Target, the epsilon subunit of DNA-directed RNA polymerase from Bacillaceae: MVFKVYYQEDPKNVPVREHTQVIYVEGESEREVRDKIKDFPYNIEYVEAVTGAYYEYEKKNKEDFNVLELG

Starting antibody Fv: VH: EVQLVESGPALVKPTQTLTLTCSFSGFSLSTSSVFISWIRQPPGKALEWLALIYISSSSNYITYSSSLKTRLTISKDTSKSQVVLTMTNMDPVDTATYYCARLTFIGSNRKPALDLWGRGTLVTVSS VL: QPVLTQPPSASGTPGQRVTISCSGSSSNIRSYFVSWYQQVPGTAPKLLIYGNSNRASGVPDRFSGSKSATSASLAISGLQSEDEADYYCAAIKIFNKIYVVFGGGTKLTVL

Computed backbone of the complex, before any changes:
């Protein structure tokens, strides 16, 4: 399954936080995805599964679309 | 058996386009994301990152060095297990050893690294 | 993208501890993973440290790495003559945009 991860860079990394950013991570559940990236230097706001037409829409409409597979 | 091998011309004239091929073999593409990256090193000078491309699926994800992006094109042919870098308008300052390397996520904590490097290929740019 | 500054050279005698710094001169490196590479003259770089502080397979535990908000450090304890090489830090961005930036390199001489 693919999960859309909504995150912000740590306030200490960026003087002004302007907007939420998104990355896509492969996993079996939201909990598993959060565990895979828990030590990454980012503030995770929200994680949601991306399936079906929503997934195909995101993939088709993002030139830099990439799914991280962390094992 | 895991290998990366660079190939291309040893000599290029100024203004010509350089084409380099990275042939890769012996590593799994199904368990975690794998990228092929190009790095160069002028003689006696520092490593310089050039570009990377995602190779784990048919998806195209590519990034370039900001200072060189107008001169670089990276592509892949996964059926041949190859990544190709093209660099336009070569100049003597571009004389360097060119490496391809694997970027992937390693260890139980899944951290990124350039964990496998080819031996490099020297490209000399001279009239 | 950050600019990573390393001292151009470092030296030590066998048995000493040597540290090599890698600083983000114009920006912090909080959102980056730092890795370290050893390059023996005439050879390709070899991974030593990844994810700021993790040793790659086969790397002796006398090599260690650390990172703060603005800098990273490679430490070599029990210095040996075979440690004479060039050492490069690299910052790897994974979220938002994936890219790599290398430091300028440090030539380590074992006296």
């Amino acid at each position: 399954m693919v999960f859309k991860v909504y995150y912000q860079e740590d306030p200490k990394n960026v003087p002004v936080r302007e907007h939420t950013q998104v990355i896509y991570v492969e996993g079996e559940s939201e909990r598993e995805v959060r565990d895979k990236i828990k030590d990454f230097p980012y503030n995770i706001e929200y994680v949601e599964a991306v399936t079906g037409a929503y997934y195909e829409y995101e993939k088709k409409n993002k030139e830099d679309f990439n799914v991280l597979e962390l094992g | 058996e895991v290998q990366l091998v660079e190939s291309g011309p040893a000599l290029v004239k100024p203004t010509q386009t350089l084409t380099l091929t990275c042939s890769f073999s012996g590593f799994s593409l199904s368990t975690s994301s794998v990228f092929i990256s190009w790095i160069r090193q002028p003689p006696g000078k520092a490593l310089e990152w050039l570009a990377l491309i995602y190779i784990s699926s048919s998806s195209n994800y590519i990034t370039y060095s900001s200072s060189l992006k107008t001169r670089l094109t990276i592509s892949k042919d996964t059926s041949k297990s190859q990544v190709v870098l093209t660099m336009t308008n070569m100049d003597p300052v571009d004389t360097a050893t060119y490496y391809c390397a694997r970027l992937t996520f390693i260890g139980s904590n899944r951290k990124p690294a350039l964990d496998l490097w080819g031996r490099g290929t020297l490209v000399t740019v001279s009239s | 993208q950050p600019v990573l500054t390393q001292p151009p050279s470092a030296s030590g005698t066998p048995g000493q501890r040597v540290t090599i710094s890698c600083s983000g001169s114009s920006s912090n490196i909080r959102s980056y993973f730092v890795s370290w590479y050893q390059q023996v003259p005439g050879t390709a770089p070899k991974l030593l440290i990844y994810g700021n502080s993790n040793r790659a397979s086969g790397v002796p535990d006398r090599f260690s790495g650390s990172k703060s908000a603005t800098s990273a450090s490679l430490a070599i304890s029990g210095l040996q003559s075979e440690d004479e090489a060039d050492y490069y830090c690299a910052a790897i961005k994974i979220f938002n945009k994936i890219y790599v930036v290398f430091g300028g390199g440090t030539k380590l001489t074992v006296l």

The site spans the target's strand residues Y7, Q21 and I23, its acidic loop around E9, the helix and loop from K36 to Y42, and the C-terminal tail ending at G71. The antibody's heavy chain (HC) lies mainly along the tail, while its light chain (LC) covers the strands and the acidic loop. Both reach target F40.

Numbering is sequential along each chain, and residues without an HC or LC label belong to the target. Every structure and outcome here is computed, with binding judged by scoring modelled complexes rather than by experiment.

## Trial 1: CDR-H3 and CDR-L3

What happens with HC N109->V / LC N96->P?

Prediction: The pair is deleterious relative to the starting design. HC N109 only grazes target F40, but LC N96 hydrogen-bonds to Q21 and, through its backbone, to Y7. The variant cannot be placed reliably. Proline lacks both a backbone NH and a polar side chain, which may explain the loss, though the valine could contribute.

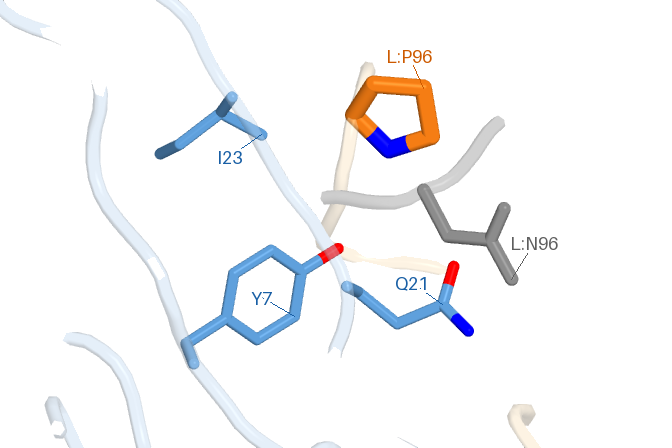
LC N96->P near target Y7, Q21 and I23, with the old side chain gray, the new one orange and the target's residues blue. Here and below, any dashes link polar atoms that lie close in one sampled model; only those that persist from model to model count as bonds in the text.

## Trial 2: CDR-H1 and CDR-H2

How does HC T31->S / HC Y61->P fare?

Prediction: The modelled interaction gets weaker. HC T31 brushes target E69 and G71, while HC Y61 rests against D64 and N66. No dependable complex emerges. Proline removes a broad ring and constrains the backbone, making it the likelier cause, but the mutations are not tested separately.

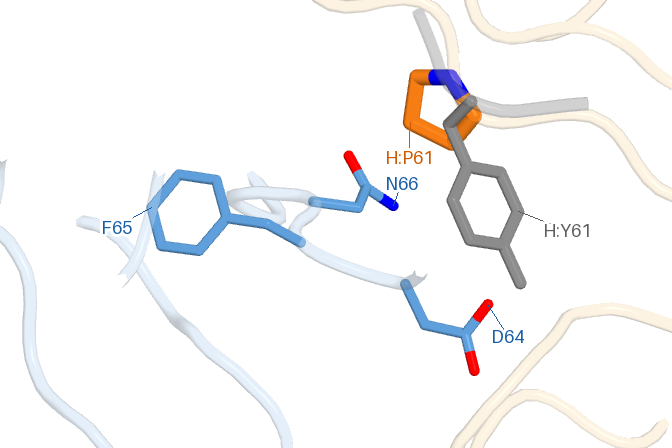
HC Y61->P beside target D64, F65 and N66.

## Trial 3: CDR-H1 and CDR-L3

What follows from HC S32->N / LC F95->L?

Prediction: This variant is superior by the score. HC S32 lies against target L70, whereas the longer asparagine hydrogen-bonds to the backbone of G71. At LC 95, leucine keeps Y7, I23 and Y42 but gives up phenylalanine's contacts with I37, F40 and L68 and its backbone bond to Y42.

Nearby, LC S31 gains a hydrogen bond to E9 and LC I94 meets F40, while LC N96 loses its bond to Y7. This trial alone cannot divide the credit. Both mutations are carried forward in the best design so far.

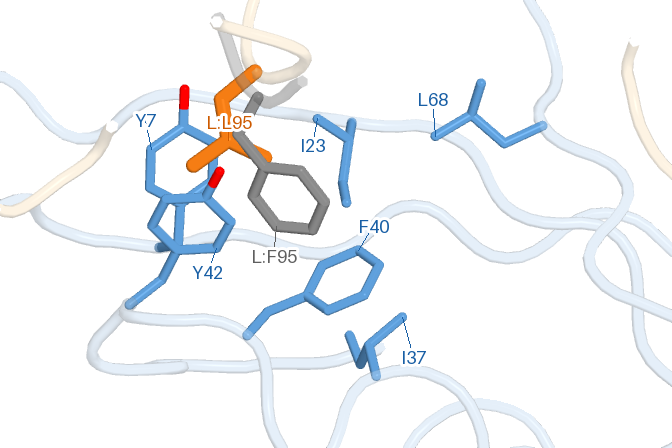
LC F95->L among target Y7, I23, I37, F40, Y42 and L68.

## Trial 4: CDR-H3

What does HC F105->Y do?

Prediction: It is expected to hurt badly. HC F105 packs against target L68 and L70, and with tyrosine the binding arrangement becomes uncertain. The only addition is a hydroxyl, so the inference is that a polar tip suits these greasy neighbors poorly.

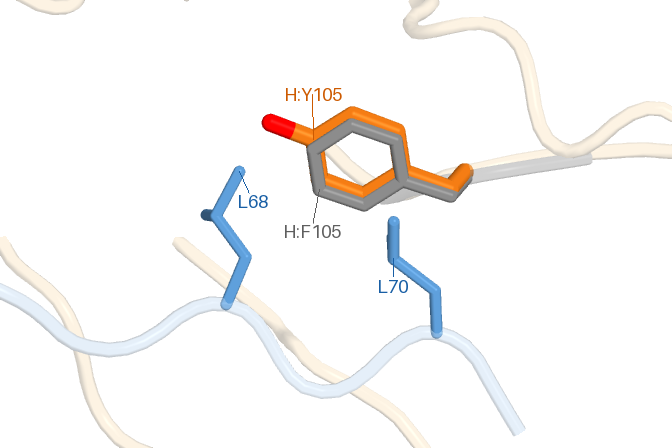
HC F105->Y laid onto the earlier pose, beside target L68 and L70.

## Trial 5: CDR-H3

And HC F105->W?

Prediction: The predicted effect is strongly negative. Phenylalanine's fit against target L68 and L70 gives way to a complex that cannot be modelled with confidence. Tryptophan's larger ring system may not fit. Together with tyrosine, it suggests that aromatic character alone is not enough here.

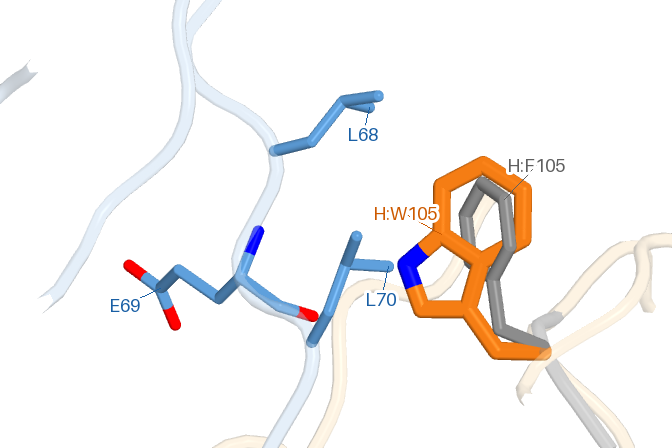
HC F105->W laid onto the earlier pose, near target L68, E69 and L70.

## Trial 6: CDR-H1

Where does HC S30->R / HC N32->M lead?

Prediction: The pair is far inferior to the best design so far. HC S30 has only glancing contact with target E69, and HC N32 bonds to the G71 backbone. Arginine could in principle pair with E69, but no trustworthy pose appears. Methionine's inability to replace the amide's bond, or arginine's bulk, may be responsible.

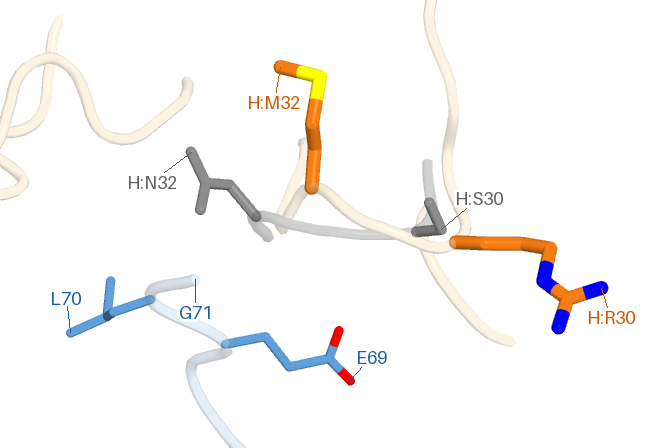
HC S30->R / HC N32->M laid onto the earlier pose, by target E69, L70 and G71.

## Trial 7: CDR-H3

What is the effect of HC R110->Q?

Prediction: The modelled interaction gets much weaker. HC R110 lies along target K36 and L70 and hydrogen-bonds to the backbone of L70 and G71. With glutamine, the antibody's position is unresolved. Arginine's reach, hydrogen-bond donors and positive charge probably suit the end of the target chain in a way that a shorter, neutral amide cannot.

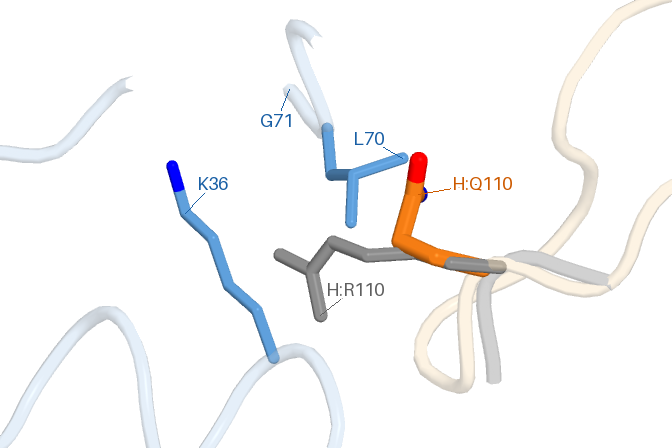
HC R110->Q near target K36, L70 and G71.

## Trial 8: CDR-L1 and CDR-L3

How does LC F33->M / LC I98->T compare?

Prediction: The combination is predicted to be highly deleterious. LC F33 covers target F40, P41 and Y42, while LC I98 just skims N66 and L68. The variant yields no convincing complex. A flat ring suits aromatic and proline surfaces, so flexible methionine may be a poor substitute, although the more polar threonine could also matter.

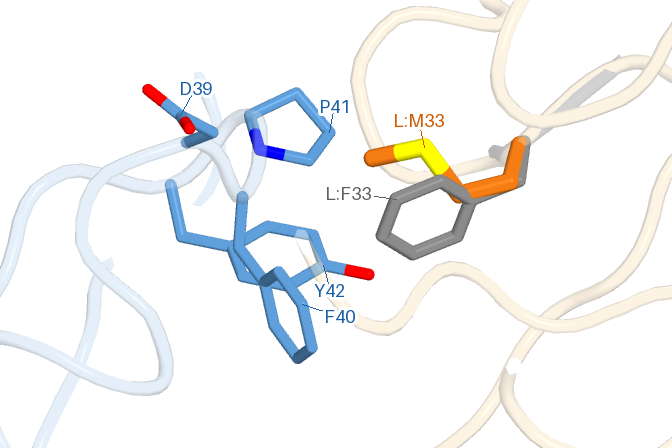
LC F33->M laid onto the earlier pose, facing target D39, F40, P41 and Y42.

## Trial 9: CDR-H3 and CDR-L1

What comes of HC K111->R / LC R30->M?

Prediction: These mutations are expected to hurt considerably. HC K111 touches target D39 and F40 and bonds to the D39 backbone, while LC R30 forms a salt bridge with D10. Their replacements have no reliable placement. Methionine cannot keep the salt bridge, a plausible cost, and arginine at HC 111 preserves charge but changes shape.

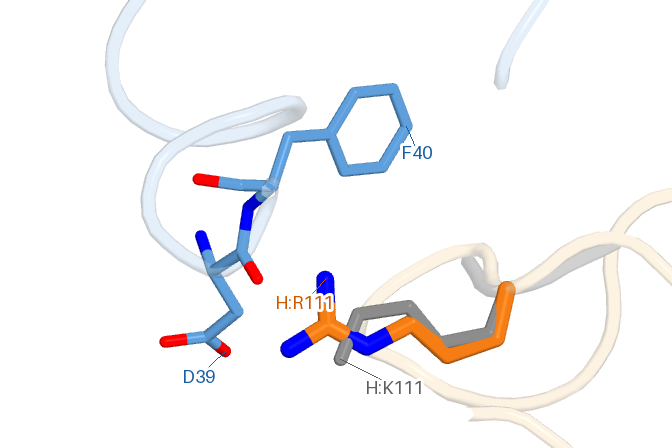
HC K111->R laid onto the earlier pose, next to target D39 and F40.

## Trial 10: CDR-H2

What about HC S59->Y?

Prediction: The result is markedly inferior by the score. HC S59 scarcely reaches target F65, and tyrosine leaves the pose in doubt. So slight a contact does not explain so large a loss. The ring may crowd the tail or disturb its own loop.

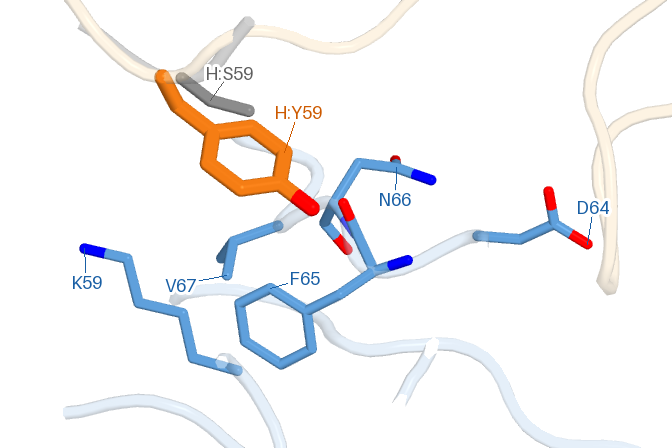
HC S59->Y laid onto the earlier pose, near target K59 and D64 through V67.

## Trial 11: CDR-H2 and CDR-L3

How does the design respond to HC Y54->L / LC L95->I?

Prediction: The predicted effect is negative and large. HC Y54 leans on target N66 and hydrogen-bonds to the V67 backbone, and LC L95 sits against Y7, I23 and Y42. The model finds no credible arrangement for the variant. Leucine at HC 54 offers no side-chain hydrogen bond, and isoleucine at LC 95 branches closer to the backbone, so either could be the cause.

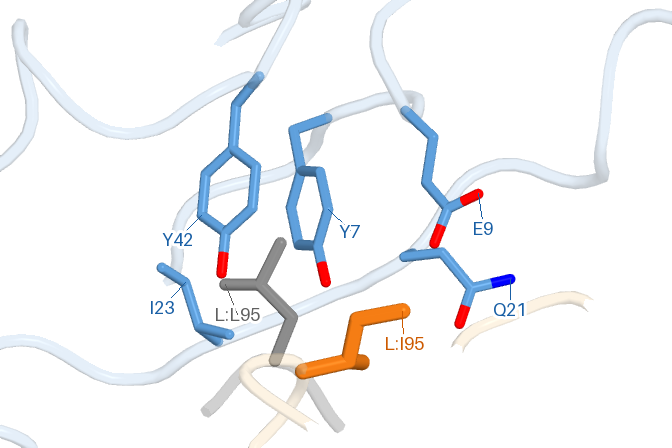
LC L95->I among target Y7, E9, Q21, I23 and Y42.

## Trial 12: CDR-L3

What does LC L95->F bring?

Prediction: The mutation is beneficial and is carried forward. Phenylalanine touches the same target residues as leucine, Y7, I23 and Y42, and LC S31 loses its bond to E9. The contacts therefore do not account for the gain, though the ring may fill this hydrophobic patch better.

The best design so far now differs from the start only by HC S32->N, which points to that mutation as the source of the gain in trial 3.

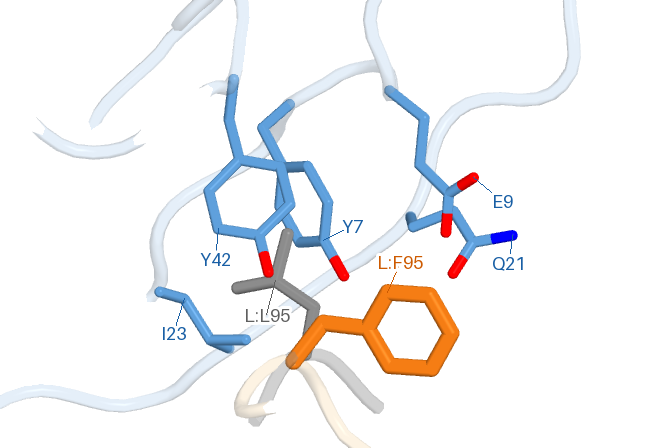
LC L95->F among target Y7, E9, Q21, I23 and Y42.

## Trial 13: CDR-H1 and CDR-H3

What happens with HC N32->H / HC R110->E?

Prediction: The modelled interaction weakens sharply. Both original residues bond to the target's G71 backbone, and HC R110 also engages K36 and L70. No well-defined complex remains. Glutamate might complement K36, but it cannot donate arginine's hydrogen bonds and may repel the terminal carboxylate. Histidine's share is unknown.

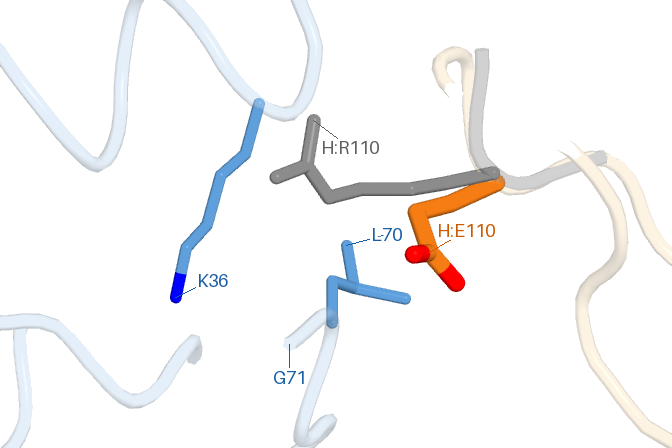
HC R110->E laid onto the earlier pose, near target K36, L70 and G71.

## Trial 14: CDR-H3 and CDR-L1

How does HC R110->G / LC F33->G turn out?

Prediction: The pair is strongly deleterious. Glycine removes the side chain with which HC R110 holds target K36, L70 and G71, along with the LC F33 ring on F40 and P41. The antibody can no longer be positioned with any certainty. Lost contact and looser loops are both plausible reasons.

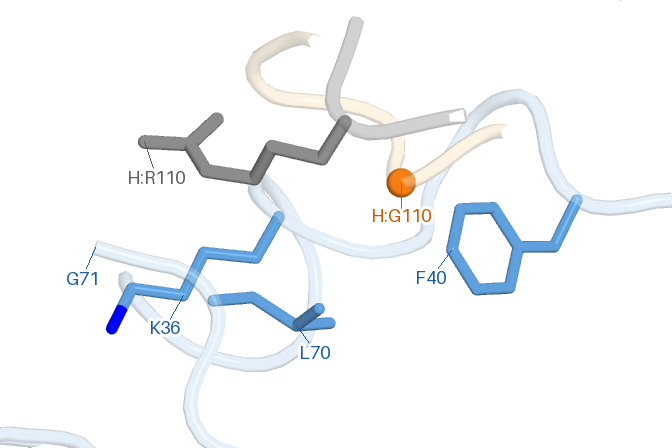
HC R110->G laid onto the earlier pose, by target K36, F40, L70 and G71.

## Trial 15: CDR-H1 and CDR-H2

What follows from HC F35->Y / HC Y54->N?

Prediction: The modelled interaction gets much stronger, and both mutations are kept. HC F35 hardly touches target L68, whereas tyrosine hydrogen-bonds to the E69 backbone. HC 54 trades its contacts with N66 and V67 for an asparagine bond to E69. HC S56 and HC S57 also bond to E69, and HC S33 now rests on L70.

In exchange, HC N32 loses its bond to G71, HC S33 its backbone bond to E69, and HC Y61 its contact with D64. Surrounding the glutamate with hydrogen-bond donors probably outweighs these losses, but neither mutation can be credited alone.

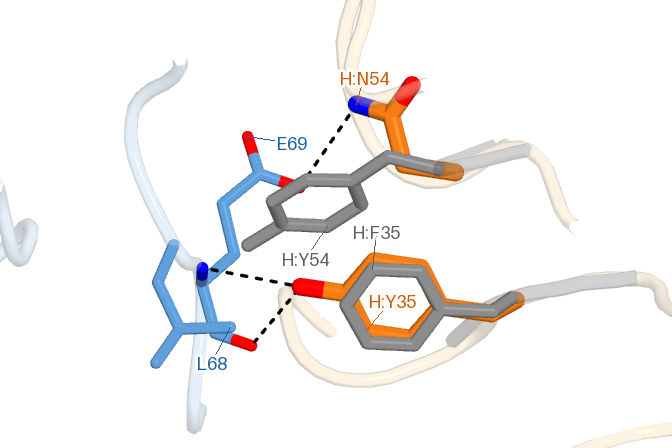
HC F35->Y / HC Y54->N near target L68 and E69, with the old binder laid onto the new pose.

## Trial 16: CDR-H3 and CDR-L3

How does HC F105->Y / LC F95->S fare?

Prediction: It is expected to hurt a great deal. In the best design so far, HC F105 contacts target F40 and L70, but tyrosine retains only L70. LC F95 nestles among Y7, I23, I37, F40, Y42 and L68, with a backbone bond to Y42. Serine merely grazes Y7, I23 and Y42.

The pose shifts, and HC Y35 and HC N54 both release E69. New contacts, including HC Y35 with N66 and HC Y61 with D64, do not compensate. Serine probably leaves the hydrophobic patch unfilled, though the tyrosine was already unfavorable alone in trial 4.

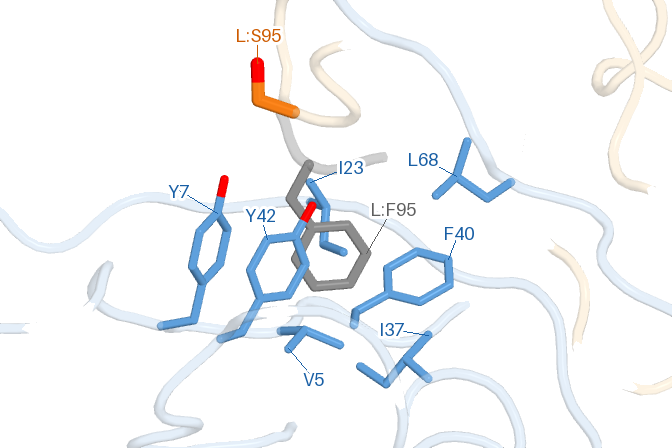
LC F95->S among target V5, Y7, I23, I37, F40, Y42 and L68.

## Trial 17: CDR-H3

What does HC N109->A do?

Prediction: The mutation is about neutral and is not adopted. HC N109 hydrogen-bonds to target D39, while alanine simply rests against it. LC S31 also loses a bond to the E9 backbone. Neither bond appears essential, perhaps because water can satisfy these polar groups about as well.

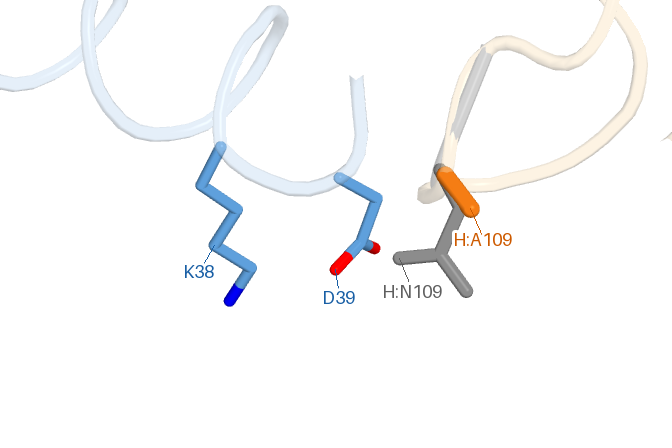
HC N109->A beside target K38 and D39.

## The resulting design

The best design overall comes from trial 15 and carries HC S32->N / HC F35->Y / HC Y54->N. It is far superior to the start by the score, and its interface is predicted with confidence.

Its sequence: VH: EVQLVESGPALVKPTQTLTLTCSFSGFSLSTNSVYISWIRQPPGKALEWLALINISSSSNYITYSSSLKTRLTISKDTSKSQVVLTMTNMDPVDTATYYCARLTFIGSNRKPALDLWGRGTLVTVSS VL: QPVLTQPPSASGTPGQRVTISCSGSSSNIRSYFVSWYQQVPGTAPKLLIYGNSNRASGVPDRFSGSKSATSASLAISGLQSEDEADYYCAAIKIFNKIYVVFGGGTKLTVL

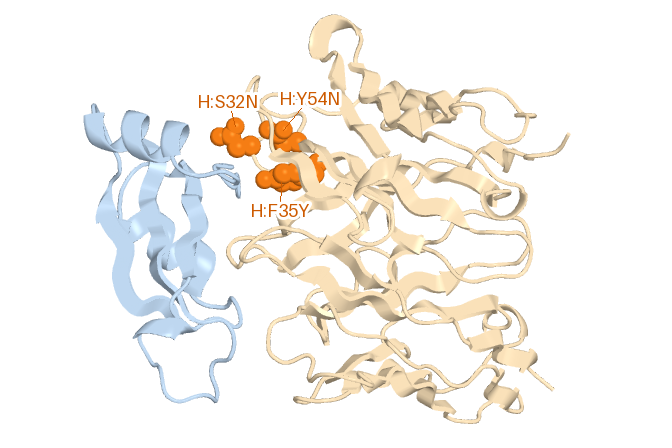
The whole final complex, with the target pale blue, the binder pale orange and the side chains that differ from the start as orange spheres.

## What this target wants

The predictions favor a hydrophobic center. Phenylalanine is preferred at LC 95, in the patch formed by target Y7, I23, I37, F40, Y42 and L68, and at HC 105, against F40 and L70. LC F33, on F40 and P41, also looks worth keeping, though it was only changed in paired mutations.

Along the target's tail, they favor hydrogen-bond donors: HC Y35, HC N54, HC S56 and HC S57 around E69, and a long, positive HC R110 reaching the backbone of L70 and G71. Asparagine at HC 32 is expected to help in the earlier pose, although its bond is absent from the final one. At the acidic loop, LC K93 and LC R30 supply modelled salt bridges to E9 and D10, while HC 109 tolerates alanine.

The predictions argue against a larger or more polar ring at HC 105, a bulky ring at HC 59, and trading HC R110 for a shorter neutral or acidic residue. On evidence from paired mutations only, they also discourage a small polar residue at LC 95 and proline at LC 96 or HC 61.